# A nanobody against a lipocalin-like protein from Flavobacteriales

The binder covers a surface of β-strands and adjoining loops, where charged, polar and nonpolar side chains lie close together. The target is a lipocalin-like domain-containing protein from Flavobacteriales, and the binder is a nanobody with three binding loops, CDR1 to CDR3. All structures and outcomes here are computed, so they are plausible predictions that no measurement has checked.

Target sequence: MLKNIWIGAIALLAVSSCGEDRDDDTTEQTTISKKIVGTWTIVKKESNGTNVPASLPCLNLGNFLFDSNNKLFENHNSVVTNNCITDTDNYTFTVDENNKKITAKNTQNDVLIYVVSSLSENELVLVNSEGSDTTKYTFSK

Starting nanobody: QLQLVESGGGLVQAGGSMRLSCAASRNINRFILGWHRQAPGKQRELVAKILRDYIDYADSVKGRFTISRDNTKNTVYLQMNSLKVEDTAVYYCAAQRRTNDRLYWGQGTQVTVSS

Co-folded model of the target and the binder:
Amino acid sequence: MLKNIWIGAIALLAVSSCGEDRDDDTTEQTTISKKIVGTWTIVKKESNGTNVPASLPCLNLGNFLFDSNNKLFENHNSVVTNNCITDTDNYTFTVDENNKKITAKNTQNDVLIYVVSSLSENELVLVNSEGSDTTKYTFSK
Amino acid sequence: QLQLVESGGGLVQAGGSMRLSCAASRNINRFILGWHRQAPGKQRELVAKILRDYIDYADSVKGRFTISRDNTKNTVYLQMNSLKVEDTAVYYCAAQRRTNDRLYWGQGTQVTVSS
Repeated sequence: MLKNIWIGAIALLAVSSCGEDRDDDTTEQTTISKKIVGTWTIVKKESNGTNVPASLPCLNLGNFLFDSNNKLFENHNSVVTNNCITDTDNYTFTVDENNKKITAKNTQNDVLIYVVSSLSENELVLVNSEGSDTTKYTFSK
Repeated sequence: QLQLVESGGGLVQAGGSMRLSCAASRNINRFILGWHRQAPGKQRELVAKILRDYIDYADSVKGRFTISRDNTKNTVYLQMNSLKVEDTAVYYCAAQRRTNDRLYWGQGTQVTVSS
């Protein structure tokens, strides 16, 4: 787009061009740090390549909330005593924009690293690896 | 990368008590921990699990067994009271990361309840 460019003679304000497109989102408007803020619902979880569905009475696996103060709340839904409970893990996170990584730390010195495999206005894909275990989360907004 | 070692099993008379321990090779702060058992000729079944402060028990052991954990010692326990002959089984410690559904298993410890 958006597009595109700039101008030049005043008549060319607009617009426009080149580019191509695409899509430079490194400016003031579109970084991982800004785009990731909000609540992301888990729509798919894969443990070592195997889909992990939600179990009733949980209707979904939960959500991750990245707030604007660099706090990450991981709300995981689990079935306990025939009820769906939400178990929340709290982290402070930092973003490595160049490597597309999010580092999350809690007060017990637990560290999680997420590779951002995809991020748009309504889709997020995160991959965590701990030793030989890989977990891929697909989210929607 | 996570190893689990059970201890505390053995022979006990019905009505007696026994405490199982499971030592983990690393910290267990972010693990769901549990105990399973397998009686001769039967499938392995969940006995108890603990997720943070949430605890589930199999109906057959409620009121008699207590699971607990000590994260500073990387250890999970199963206190078994009012033991019955049908509690005879190999008991396995199990662990699972919250972020991954892979189960880690100990080698098992035999519990035998005699009448």

Residues are numbered sequentially along each chain, not by an antibody convention. Each variant is compared with the baseline, the best design up to that point.

## 1. Y to D at position 54

In CDR2, the binder's Y54 rests against target V80 and I85. With aspartate there, predicted affinity falls steeply, and the calculation cannot place the binder reliably. The swap probably costs a nonpolar contact while bringing negative charge near target D87.

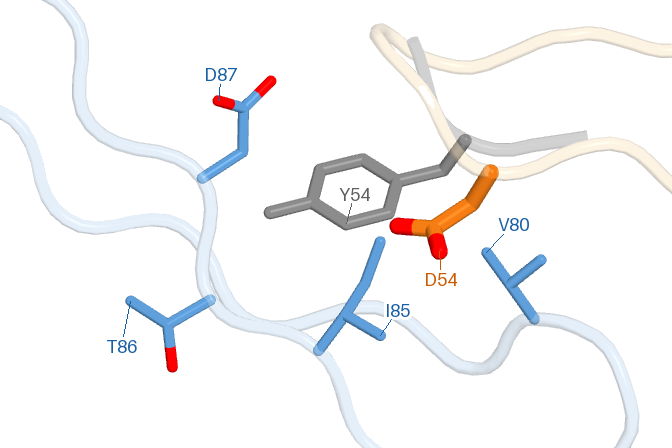
Y to D at position 54, with the old side chain gray, the new one orange, and target V80, I85, T86 and D87 blue. The close-ups each come from a single predicted structure, whose polar contacts are dashed; only those that persist from model to model count as bonds in the text.

## 2. L to R at position 51

The binder's L51, also in CDR2, only grazes target S78 and D87. The arginine variant ranks far lower and has no dependable binding geometry. Such light contacts do not explain so large a loss, though leucine may help shape the loop.

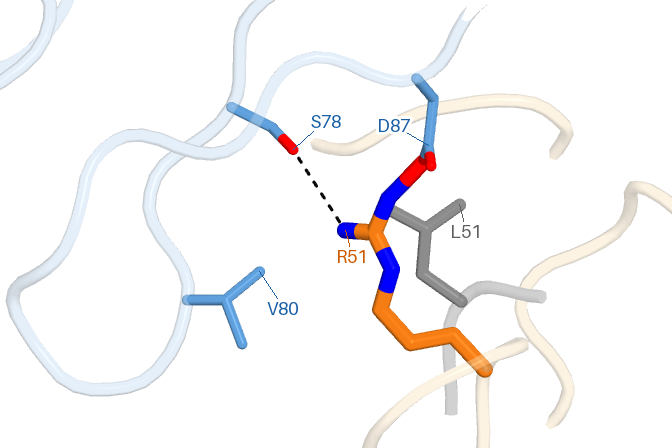
L to R at position 51, beside target S78, V80 and D87.

## 3. R to Y at position 98

In CDR3, the binder's R98 forms salt bridges with target D87 and D89, and its backbone hydrogen-bonds to target K45. Tyrosine makes a poorer predicted binder. It hydrogen-bonds to target H76 and D89, but the nanobody shifts and its R52 loses the bridge to D89. Neutral hydrogen bonds apparently cannot replace the charge pairing.

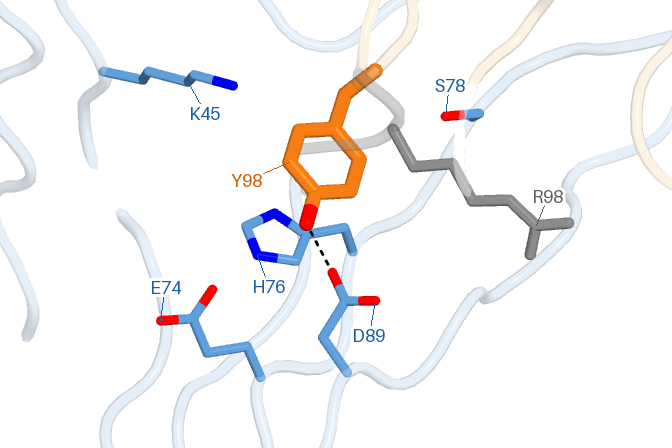
R to Y at position 98, with the old binder overlaid on the new pose, near target K45, H76 and D89.

## 4. K to W at position 49

The binder's K49 in CDR2 hardly reaches target V79. Predicted affinity rises with tryptophan, and this variant becomes the baseline. W49 lies against target V80, T81 and I85 and hydrogen-bonds to T81, while binder Y54 gives up its contact with V80. The broad ring likely covers a largely nonpolar patch that lysine left underused.

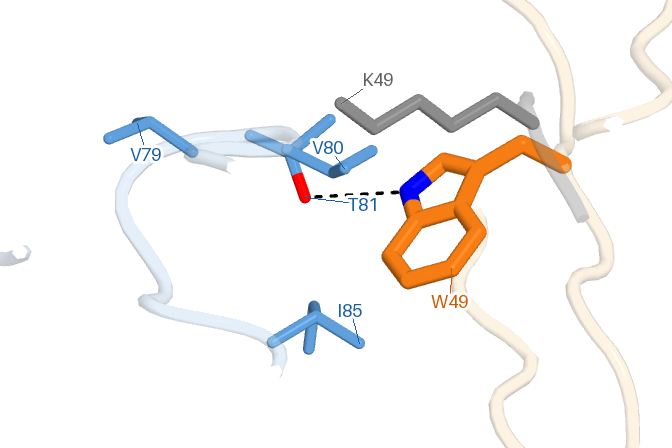
K to W at position 49, with target V79, V80, T81 and I85.

## 5. D to L at position 101

In CDR3, the binder's D101 touches target S47 and hydrogen-bonds to it through the backbone. Leucine is favored by the calculation and is carried forward. It preserves both interactions and also meets target V52, which suggests that this spot suits a nonpolar side chain better than an acid.

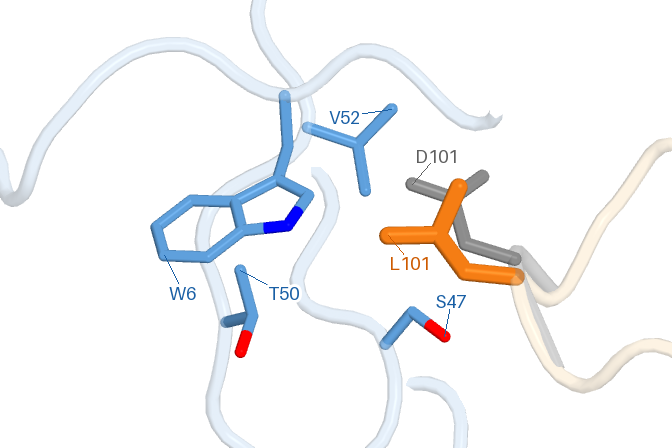
D to L at position 101, near target S47, T50 and V52.

## 6. N to Q at position 100

The binder's N100 hydrogen-bonds to target S47, T135 and the backbone of T134. Glutamine leaves the ranking essentially unchanged, so the baseline stands. The longer amide also reaches target N48 and D133, but the backbone of binder T99 loses its bond to T135, perhaps cancelling the gain.

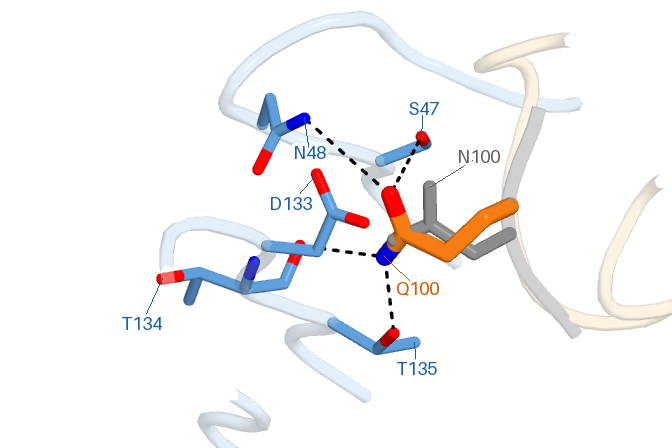
N to Q at position 100, among target S47, N48, D133, T134 and T135.

## 7. R to Y at position 102

Further along CDR3, the binder's R102 makes a salt bridge with target D133. The tyrosine variant ranks lower. Its ring merely brushes target S47, N48 and D133, so the missing charge pair is the likely cost.

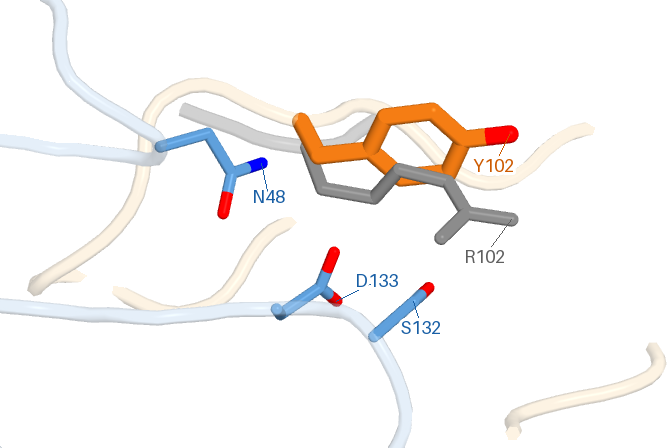
R to Y at position 102, beside target N48, S132 and D133.

## 8. R to S at position 52

From CDR2, the binder's R52 bridges to target D87 and D89 and hydrogen-bonds to the backbone of T88 between them. Predicted affinity falls with serine. It hydrogen-bonds to D87 but seems too short, and lacks the charge, to engage the whole acidic stretch.

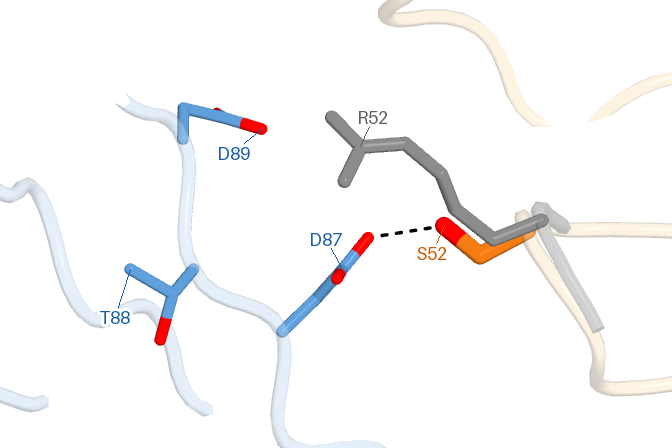
R to S at position 52, facing target D87, T88 and D89.

## 9. L to E at position 101

The binder's L101 sits against target S47 and V52. Glutamate is strongly disfavored by the calculation. It finds a salt bridge with target K45, but the binder moves and its W49 loses contact with target T81 and I85. An acid again appears ill suited here, even with a positive partner available.

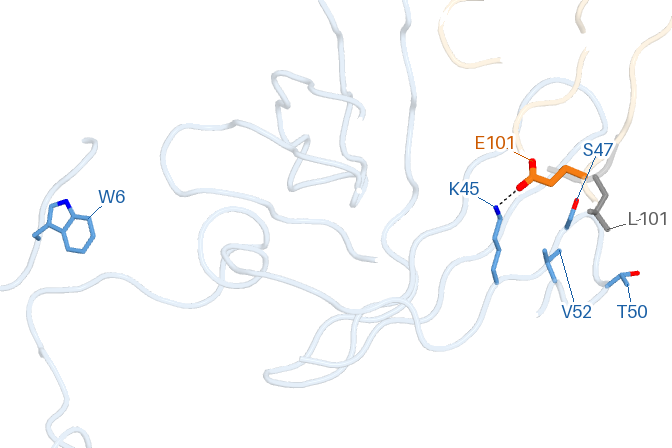
L to E at position 101, with target K45, S47, T50 and V52.

## 10. R to K at position 52

Lysine replaces the binder's R52, which spans target D87, T88 and D89. Predicted affinity holds about level, and the baseline keeps arginine. Lysine reproduces the salt bridges and the backbone hydrogen bond, implying that either long, positive side chain will serve.

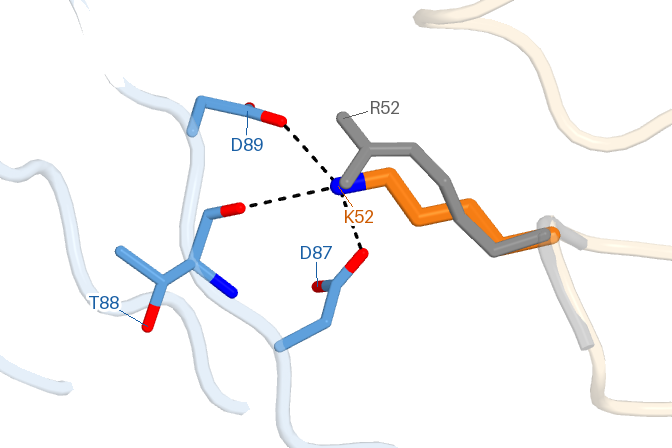
R to K at position 52, opposite target D87, T88 and D89.

## 11. R to N at position 52

The same binder arginine, paired with target D87 and D89, now becomes asparagine. The result is a poorer predicted binder. Like serine, asparagine manages only a hydrogen bond to D87, supporting the inference that charge and reach matter here.

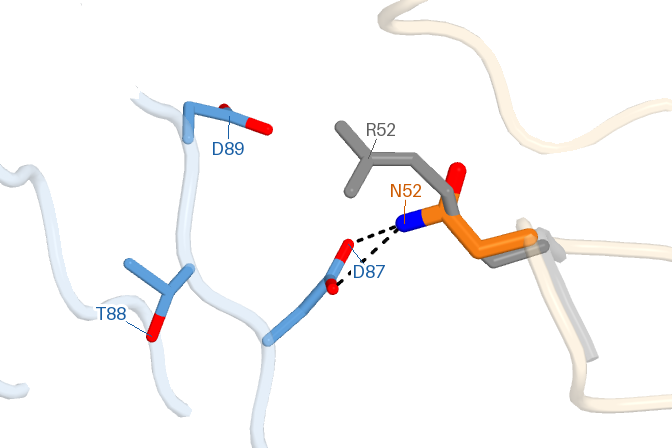
R to N at position 52, alongside target D87, T88 and D89.

## 12. L to E at position 103

The binder's L103 in CDR3 has no persistent contact with the target. The glutamate variant ranks about the same and is not kept. E103 touches target I5, and binder R26 trades its salt bridge with target E130 for one with D110. The position seems tolerant, perhaps because it is peripheral.

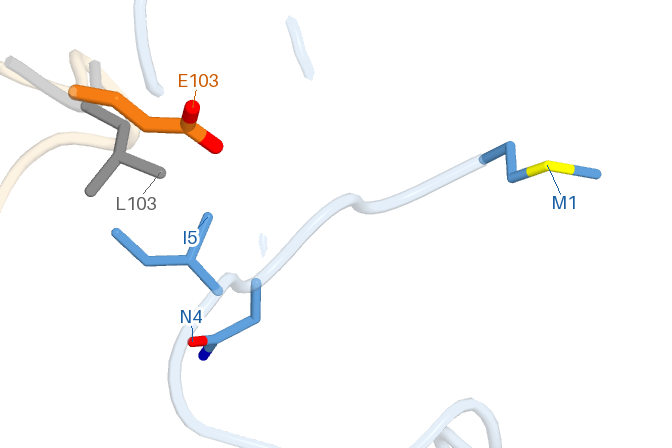
L to E at position 103, near target M1, N4 and I5.

## 13. R to Y at position 98, on the current baseline

With W49 and L101 now in the binder, its R98 lies against target H76 and S78 and bridges to D87 and D89. Predicted affinity falls sharply with tyrosine. The ring contacts H76 and hydrogen-bonds to D87, but filling the space apparently does not make up for the lost charge.

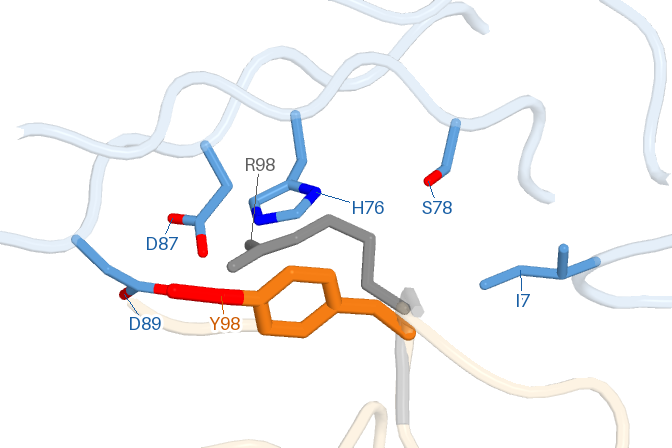
R to Y at position 98, among target H76, S78, D87 and D89.

## 14. Y to H at position 54

The binder's Y54 now leans on target I85 and hydrogen-bonds to the backbone of T86. Histidine makes no clear difference to the ranking, and the baseline stays. It loses the hydrogen bond but still meets I85, so a smaller ring may be enough.

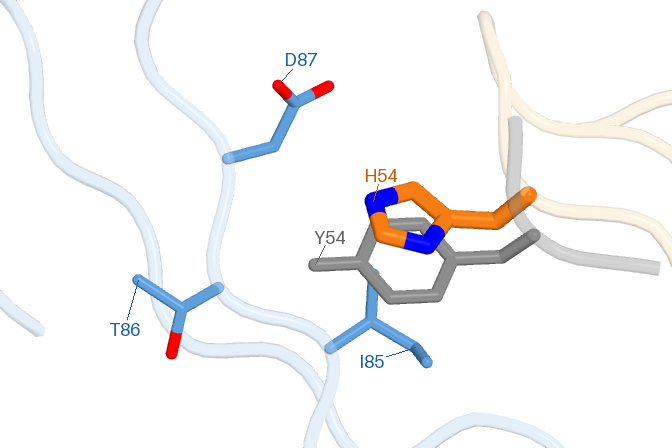
Y to H at position 54, beside target I85, T86 and D87.

## 15. D to S at position 56

In CDR2, the binder's D56 skims target T81 and N83. Serine is neither favored nor disfavored by the calculation and is not adopted. It makes only a glancing contact with T81, consistent with a position that contributes little.

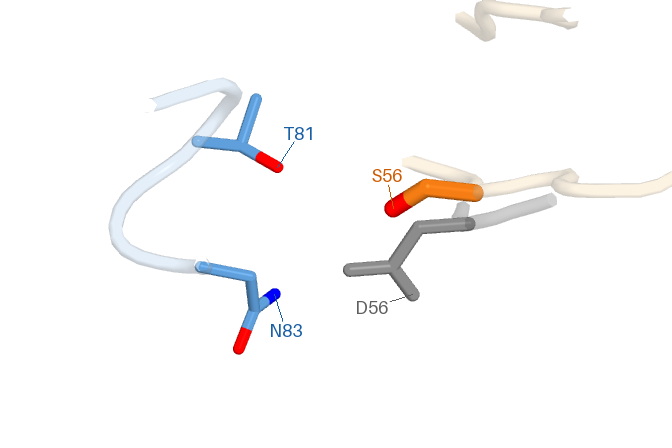
D to S at position 56, near target T81 and N83.

## 16. R to A at position 98

This swap cuts the binder's R98, the partner of target D87 and D89, back to a methyl group. The variant ranks far lower. A98 offers just a backbone hydrogen bond to target K45, and binder R97 loses its bridge to target E130. The arginine probably supplies charge and also steadies the surrounding interface.

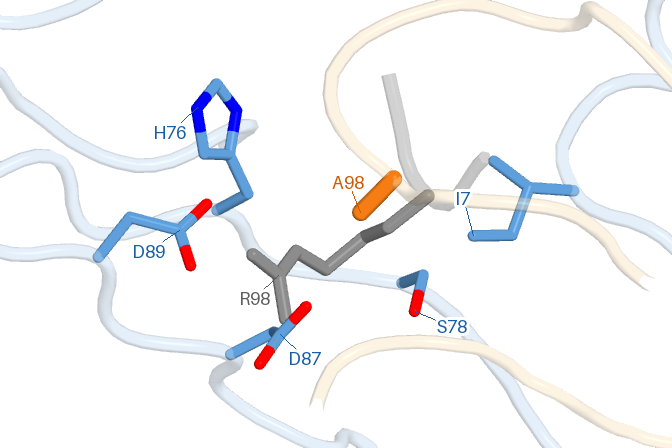
R to A at position 98, with target H76, S78, D87 and D89.

## 17. R to K at position 52, Y to H at position 54, N to Q at position 100

Before these swaps, binder R52 pairs with target D87 and D89, binder Y54 meets target I85 and T86, and binder N100 bonds to target S47, T134 and T135. Predicted affinity rises, and the combination becomes the baseline.

K52 bridges to D89 and still touches D87, H54 holds both I85 and the T86 backbone, and Q100 adds target N48 and D133. Framework residue L46 of the binder also gains contact with target W6. Each swap was neutral alone, so none can take the credit; small benefits may be adding up.

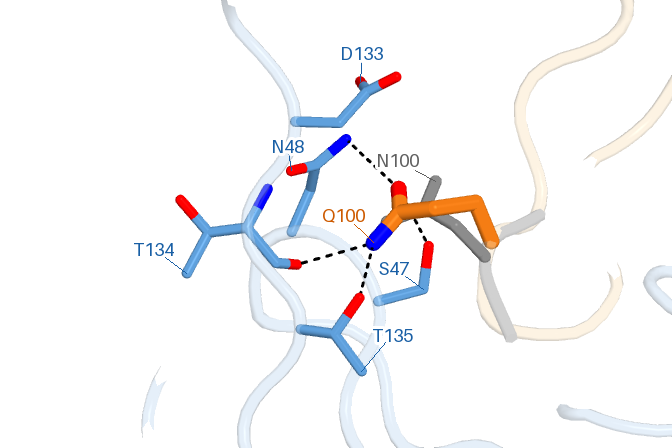
N to Q at position 100 in the combined variant, with target S47, N48, D133, T134 and T135.

## 18. G to N at position 34, D to T at position 56, R to K at position 98

Binder G34 in CDR1 lightly touches target W6, binder D56 grazes target T81 and N83, and binder R98 bridges to target D87 and D89. Together the swaps give a poorer predicted binder.

K98 retains the salt bridges, N34 makes no lasting contact, and T56 just reaches target V80. In CDR1, binder N27, R30 and I32 lose interactions with target Q108, D110 and W6, respectively. A disturbed CDR1 could explain the loss, but no single swap can be blamed.

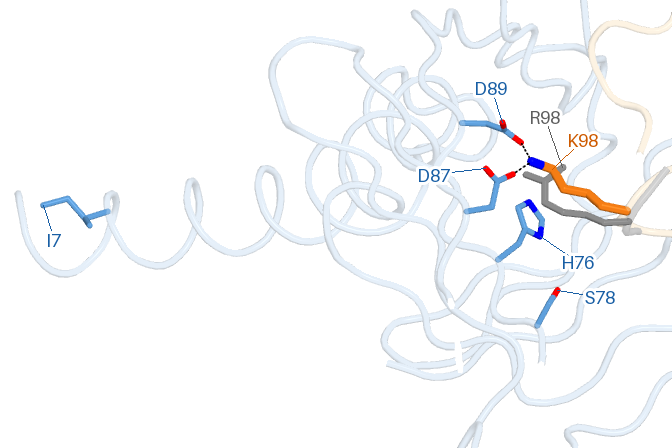
R to K at position 98, near target H76, S78, D87 and D89.

## The resulting design

Variant 17 is the best overall. It carries W49, K52, H54, Q100 and L101, ranks far higher than the starting nanobody, and has a confidently modelled interface.

Final sequence: QLQLVESGGGLVQAGGSMRLSCAASRNINRFILGWHRQAPGKQRELVAWILKDHIDYADSVKGRFTISRDNTKNTVYLQMNSLKVEDTAVYYCAAQRRTQLRLYWGQGTQVTVSS

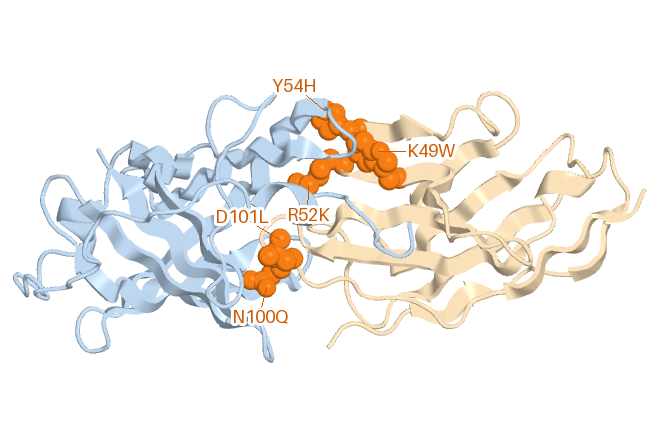
The whole final complex, with the target pale blue, the binder pale orange, and side chains that differ from the start as orange spheres.

## What this target wants from a binder

The predictions favor long, positive side chains opposite the target's acids. Binder positions 52 and 98 engage target D87 and D89: lysine or arginine serves at 52, while arginine is the best-supported choice at 98. Another arginine at 102 pairs with target D133.

Around these charges, the predictions favor nonpolar cover: tryptophan at binder position 49 over target V80, T81 and I85, a ring at 54 against I85, and leucine at 101 beside target T50 and V52. An amide at binder position 100 supplies hydrogen bonds, and glutamine there is favored in combination with K52 and H54. Positions 56 and 103 tolerate the single swaps tried.

The calculation argues against removing positive charge at binder positions 52, 98 or 102, placing an acid at 54 or 101, and replacing L51 with arginine.